# Mutating a nanobody against a DUF3862 domain

A tyrosine, set among leucine, isoleucine and asparagine side chains, marks a site built mostly from β-strands on the target, a DUF3862 domain-containing protein from Eubacteriaceae. All structures and binding effects described here were predicted by computation, and none was measured.

Target sequence: MTKAQYDKITNGMTYDQVKQIIGSDGSKLSESTYKDAQGNTVNVQIFYWQGNGSSDSNANITFQGNTVASKSSYGLK

Starting nanobody: QVQLVQSGGGLVQAGGSLRLSCAASVRSAIIQIMGWYRQAPGKQRELVADIYDEGNTVYADSGKGRFTISRDNAKNTVYLQMNRLKPEDTAVYYCHAVYVYGKPKEAWGQGTQVTVSS

Predicted structure:
């Protein structure tokens, strides 16, 4: 993942939209759930992609209910 | 490896407040996410809140409006302020971190009991 690709990712995007921007699947780092105000189970997943910088470069993206809720990166170019 | 050391749990009356703390021991690791999960007896562990190194937060609905996550990056410490506690908040609370050491890795705290009496 490049910095330009990372910058295109916004809250509300689906996983498939993110995959289309990056051109590859992420690696699932974490999965959990919680109950929403209506009692429904909401799935929370954290995926990461290797960055195009040093070996430590990466981005992670949290999906809440199948859409982007937050993101973080390190070392992207 | 990152080790997470938790403090601040305990017994509190309904309507009360608690603040949980979790300090990371780091040796040149970048900690991208810190957060809190909880597990009540007989239930699956669930997200409470995450906070990113950039300051973004994610909250589960159950504590939204009552719980506040914050982070001190200089101390690599995450806090959970829990207000207006209810008996259904009773659980073991676990600190969680996502950090980079070669590649992304997770760390978990030892857990701290929070008990809210009616």
């Amino acid at each position: 993942m490049t910095k330009a690709q990372y910058d295109k990712i916004t809250n509300g995007m689906t996983y498939d939209q993110v995959k289309q921007i990056i051109g590859s699947d992420g690696s699932k780092l974490s999965e959990s759930t919680y109950k929403d105000a209506q009692g429904n189970t909401v799935n929370v997943q954290i995926f990461y992609w290797q960055g195009n910088g040093s070996s430590d470069s990466n981005a992670n993206i949290t999906f809440q209910g199948n859409t982007v809720a937050s993101k973080s990166s390190y070392g992207l170019k | 490896q990152v080790q997470l050391v938790q403090s601040g749990g305990g017994l509190v009356q309904a309507g009360g407040s608690l603040r949980l703390s979790c300090a990371a021991s780091v040796r040149s690791a970048i900690i991208q996410i810190m957060g809190w999960y909880r597990q009540a007896p007989g239930k699956q562990r669930e997200l409470v809140a995450d906070i990113y190194d950039e300051g973004n937060t994610v909250y589960a609905d159950s504590g939204k409006g009552r719980f506040t996550i914050s982070r001190d990056n200089a101390k690599n410490t995450v806090y959970l302020q829990m207000n207006r506690l209810k008996p259904e908040d009773t659980a073991v609370y676990y600190c969680h971190a996502v950090y980079v050491y070669g590649k992304p890795k997770e760390a978990w705290g030892q857990g701290t009991q929070v008990t809210v009496s009616s």

That tyrosine, target Y48, lay against the nanobody's CDR3, while CDR2 met target S70 to S72 and the framework met target S32 to D36. Numbering is sequential along each chain and follows no antibody scheme. Residues belong to the nanobody unless marked as the target's. Each design was made from, and compared with, the best so far, called the template.

## D53→T and V100→D

In CDR2, D53 hydrogen-bonded to target S72, and in CDR3, V100 rested against target D56. Predicted binding was about unchanged, and the template stayed. T53 held no steady contact, but D100 hydrogen-bonded to target Y48 and N58, so loss and gain may have cancelled.

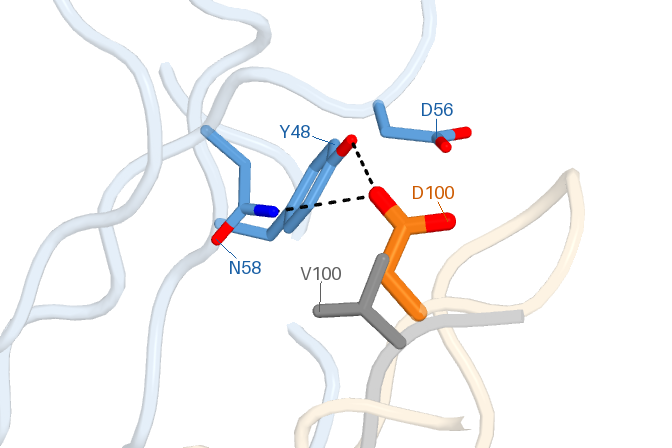
V100→D beside target Y48, D56 and N58, with the old side chain gray, the new one orange and target residues blue. Here and below, any dashes link polar atoms that lie close in one sampled model; only those that persist from model to model count as bonds in the text.

## V98→I

V98 in CDR3 touched target L29. The design was level with the template by the score and was not kept. Isoleucine met the same leucine, its extra carbon apparently adding little.

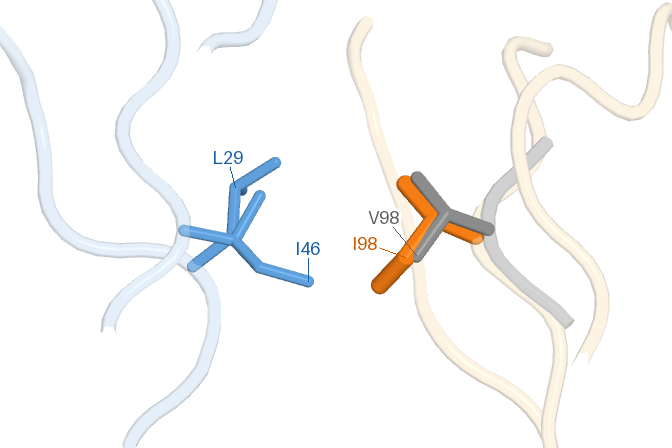
V98→I beside target L29 and I46.

## E54→N, V98→I and G102→R

E54 in CDR2 grazed target Y6 and K71 to S73. In CDR3, V98 touched target L29, and the G102 backbone hydrogen-bonded to target D56. Predicted binding was stronger, and this became the template.

N54 and N56 both bonded to the backbone of target K71, I98 additionally reached target I46, and R102 had no steady partner. A short amide plausibly suits an exposed strand backbone, although this design did not separate the mutations.

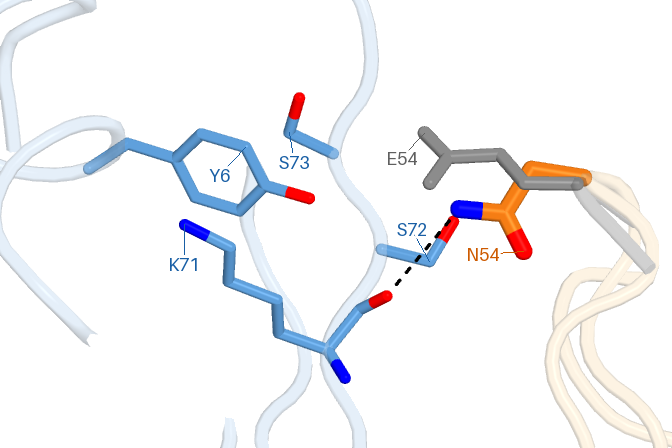
E54→N beside target Y6, K71, S72 and S73.

## Q32→L, I33→N and N54→S

In CDR1, Q32 hydrogen-bonded to target N58 and N60, and I33 lay against target I46 and N60. N54 bonded to the target K71 backbone. The design was far inferior by the score and could not be placed reliably. Two amides and a hydrophobic side chain had gone together, and any of these losses could have been responsible.

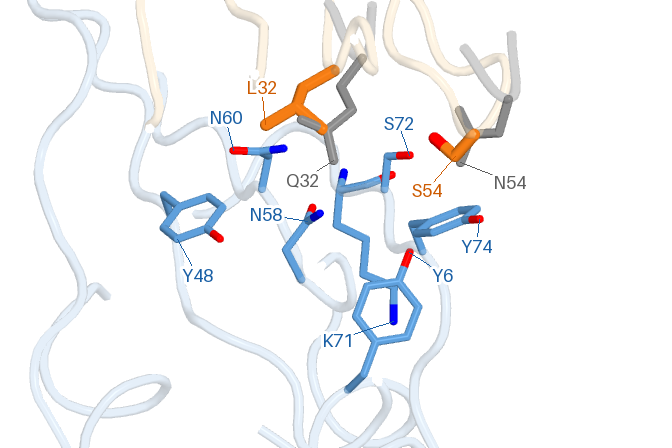
Q32→L and N54→S, laid onto the template's pose, beside target Y6, Y48, N58, N60, K71, S72 and Y74.

## N54→G and I98→V

N54 held its bond to target K71, and I98 spanned target L29 and I46. Predicted binding was far weaker, with no dependable bound structure. Because valine had been tolerated earlier, glycine was the likelier cause, perhaps loosening CDR2 as well as removing the bond.

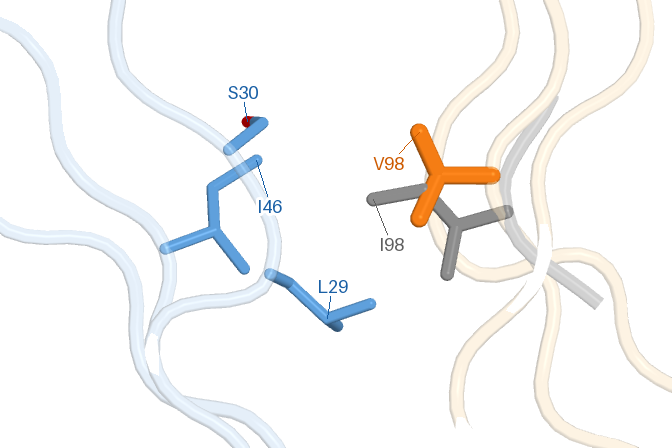
I98→V beside target L29, S30 and I46.

## N56→T

N56 in CDR2 hydrogen-bonded to the target K71 backbone. This mutation alone made predicted binding far weaker and left the nanobody's placement uncertain. Threonine, shorter and branched, probably could not reproduce the amide's reach or the loop's shape.

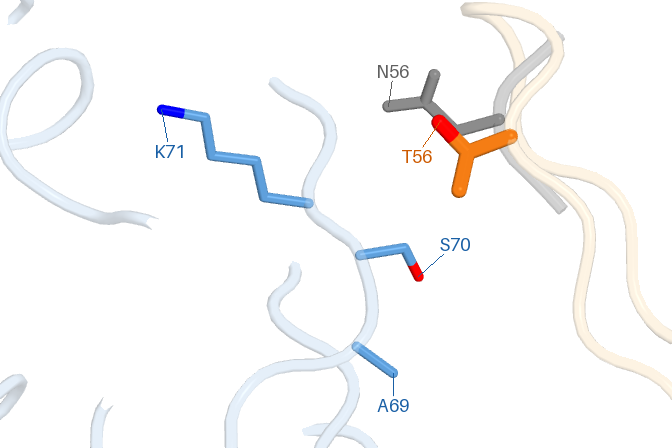
N56→T beside target A69, S70 and K71.

## P104→D

P104 in CDR3 sat against target L29 and Y48. Predicted binding hardly moved, and proline was retained. D104 kept the tyrosine contact and bonded to target N60, but left the leucine, while D53 lost its bond to target S72. The exchange appeared roughly even.

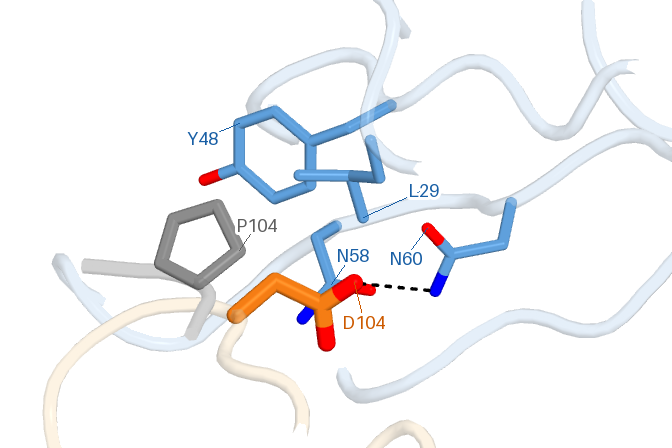
P104→D beside target L29, Y48, N58 and N60.

## N54→E

N54, bonded to the target K71 backbone, was returned to glutamate. The reversion was inferior by the score. E54 only brushed the surface, and Y52 lost contact with target N60, supporting a contribution from the shorter, neutral amide to the earlier gain.

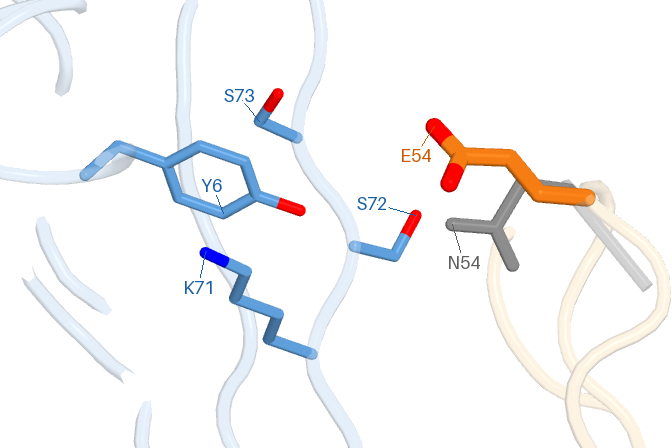
N54→E beside target Y6, K71, S72 and S73.

## Y52→M and V100→N

Y52 in CDR2 hydrogen-bonded to target T62 and covered target N60 and S70 to S72, while V100 now only skimmed target D56 and N58. The design was far superior by the score and became the template.

M52 kept those contacts except target T62, V58 reached target Q64, and N100 remained marginal. Flexible methionine may fit the strands better than a rigid ring, though neither mutation was tested alone.

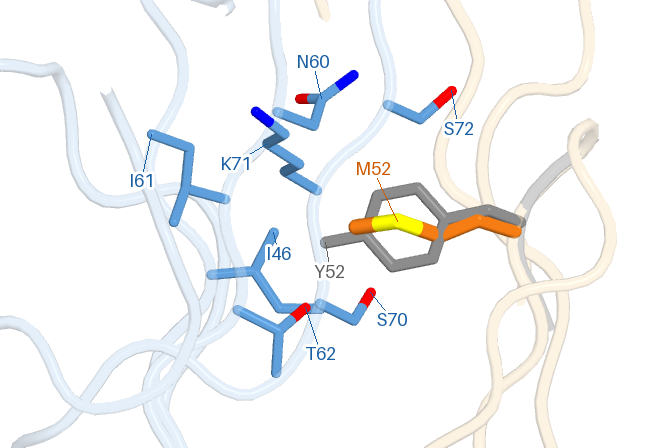
Y52→M beside target I46, N60 to T62 and S70 to S72.

## D53→S, V58→I and P104→L

D53 bonded to target S72, V58 in CDR2 touched target T62 and Q64, and P104 met target L29 and Y48. Predicted binding was far weaker, and no trustworthy arrangement emerged. A lost bond, crowding or a less rigid CDR3 could each have contributed.

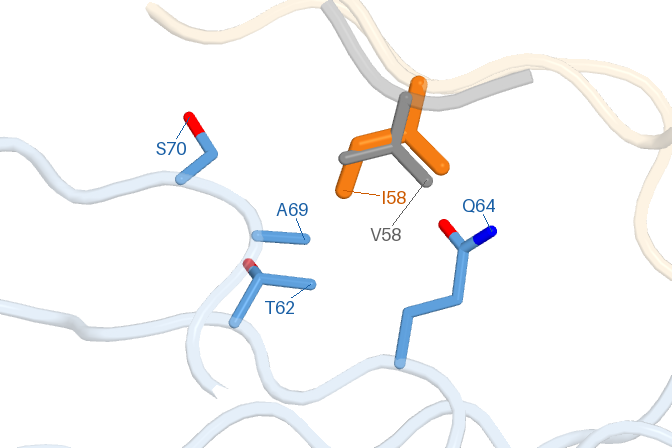
V58→I beside target T62, Q64, A69 and S70.

## D53→A and N100→D

D53 bonded to target S72, whereas N100 grazed target Y48, D56 and N58. The pair was inferior by the score. Alanine lost the bond, D100 found no steady partner, and Q32 lost its hydrogen bonds. Repulsion from target D56 was possible, but D100 had been tolerated in the first design.

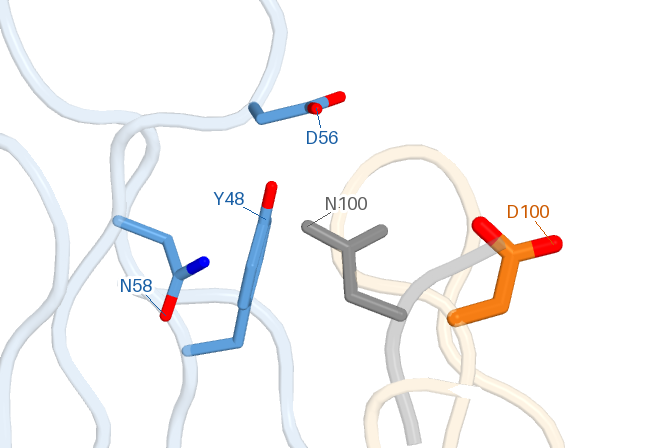
N100→D beside target Y48, D56 and N58.

## M52→L and E106→Y

M52 covered target N60 and S70 to S72, while E106 in CDR3 scarcely reached target L29 and S30. Predicted binding was weaker. Y106 lay against target L29 and bonded to its backbone, but L52 lost target N60 and S70. Branched leucine may lack methionine's reach.

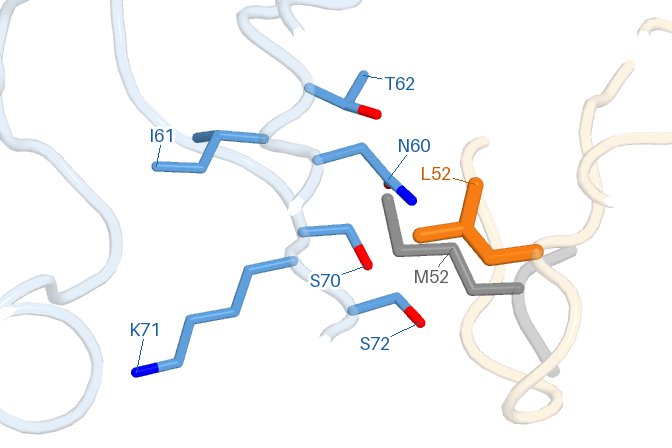
M52→L beside target N60 to T62 and S70 to S72.

## K105→E

K105 in CDR3 had no lasting target contact. The charge reversal was superior by the score and was carried forward.

E105 also lacked a partner, but the backbones of L47 and Y101 gained bonds to target T33 and Y48, respectively, and M52 reached target I61. Q32 lost its hydrogen bonds, and I30 left target Y74. The benefit was presumably indirect, perhaps through a repositioned CDR3.

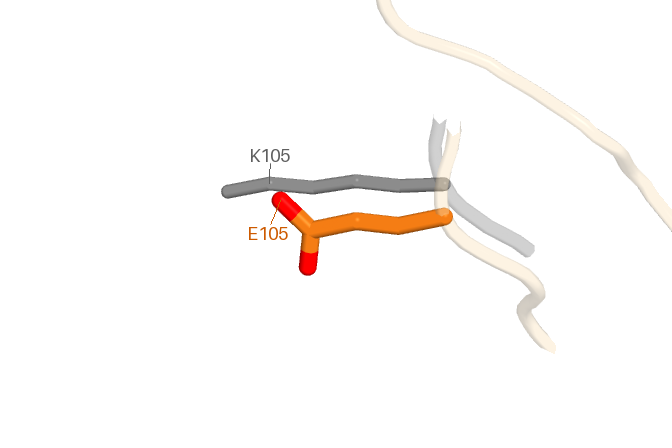
K105→E, with no target residue near enough to draw.

## Y101→F

Y101 in CDR3 lay against target D56 and Y74, its backbone bonded to target Y48. Removing its hydroxyl weakened predicted binding. F101 kept all these contacts, so they did not explain the loss.

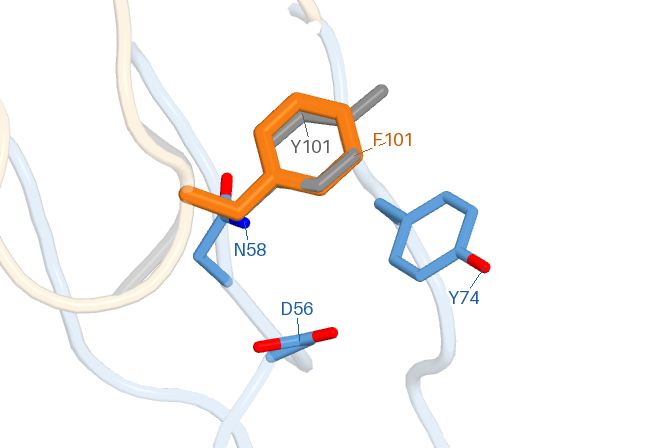
Y101→F beside target D56, N58 and Y74.

## M52→Y and Y101→D

M52 touched target N60, I61 and S70 to S72, and Y101 engaged target Y48, D56 and Y74. By the score, the design was inferior. Y52 regained its bonds to target T62 but missed target I61, while D101 held no steady contact. A carboxylate probably substitutes poorly for a ring beside acidic target D56, though either mutation could have mattered.

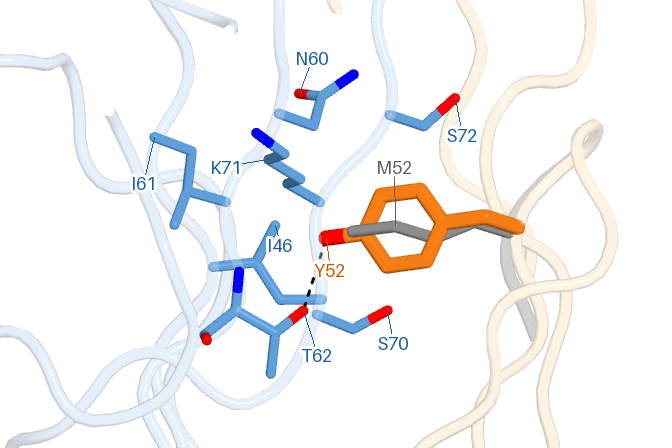
M52→Y beside target I46, N60 to T62 and S70 to S72.

## V58→F, Y101→I and R102→K

V58 touched target T62 and Q64, Y101 met target D56 and Y74, and R102 now met target S55. The latter two also bonded through their backbones to target Y48. Predicted binding was far weaker.

F58 exchanged target T62 for Y34, while I101 and K102 made only glancing contact. Loss of the CDR3 backbone bonds and of I33's packing suggested a broadly disturbed fit.

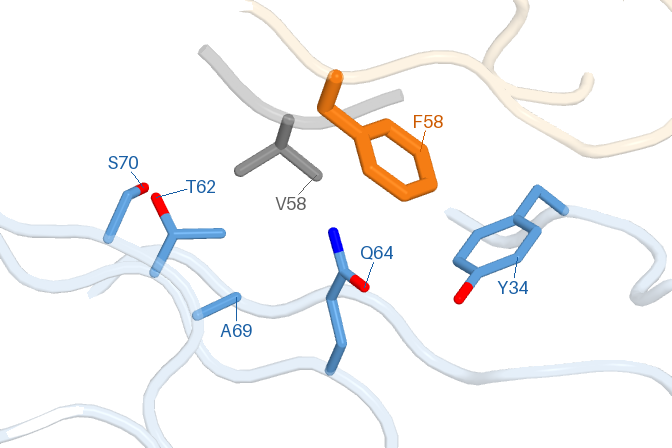
V58→F beside target Y34, T62, Q64, A69 and S70.

## I33→F and P104→D

I33 rested on target I46 and N60, and P104 on target L29 and Y48. The design was far inferior by the score, with no reliable placement. Since P104→D had been neutral on an earlier template, crowding by phenylalanine was the likelier cause.

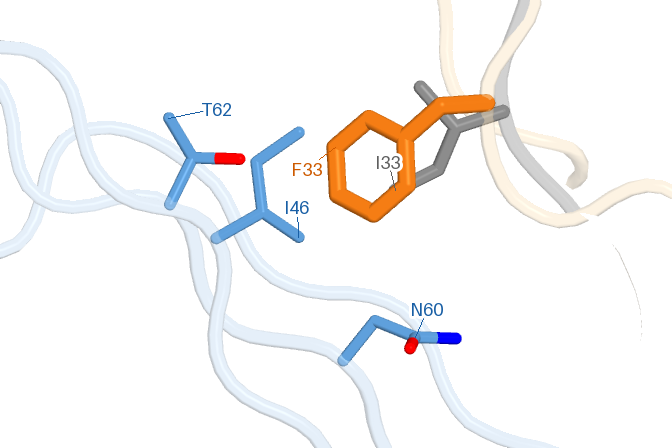
I33→F, laid onto the template's pose, beside target I46, N60 and T62.

## I30→N

I30 in CDR1 no longer touched the target steadily. Predicted binding was stronger, and the mutation was kept. N30 made no steady contact either, although Q32 now lay against target N60. The contacts explained little, but a polar residue may better suit an exposed loop position.

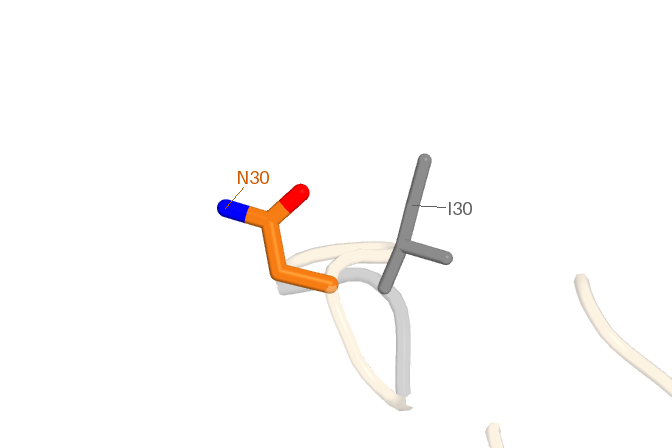
I30→N, with no target residue near enough to draw.

## The accumulated mutations

The best design carried I30→N, Y52→M, E54→N, V98→I, V100→N, G102→R and K105→E. It was far superior to the start by the score, and its interface was confidently modelled.

Final nanobody: QVQLVQSGGGLVQAGGSLRLSCAASVRSANIQIMGWYRQAPGKQRELVADIMDNGNTVYADSGKGRFTISRDNAKNTVYLQMNRLKPEDTAVYYCHAIYNYRKPEEAWGQGTQVTVSS

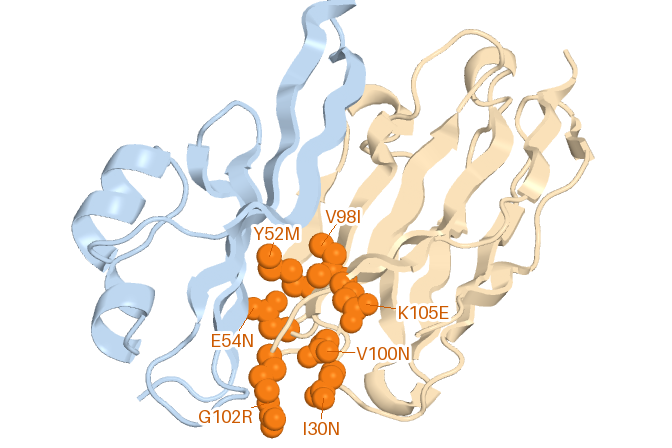
The final complex, with the target pale blue, the nanobody pale orange and mutated side chains as orange spheres.

The predictions favored a CDR2 fitted closely to target S70 to S72, with flexible methionine at 52, hydrogen-bonding aspartate at 53, and asparagines at 54 and 56 for the target K71 backbone. Moderately sized nonpolar residues at 33, 98 and 104 covered target L29, I46 and Y48, while framework L47 paired with the target T33 backbone. In CDR3, the favored arrangement had Y101 and R102 bonding through their backbones to target Y48, with the arginine also forming a salt bridge to target D56. Away from direct contact, asparagine at 30 and glutamate at 105 were preferred.

Single mutations argued against glutamate at 54, threonine at 56 and phenylalanine at 101. Less certainly, because these changes came in combinations, the predictions also disfavored leucine or tyrosine at 52, glycine at 54, larger side chains at 33 and 58, and loss of the ring at 101.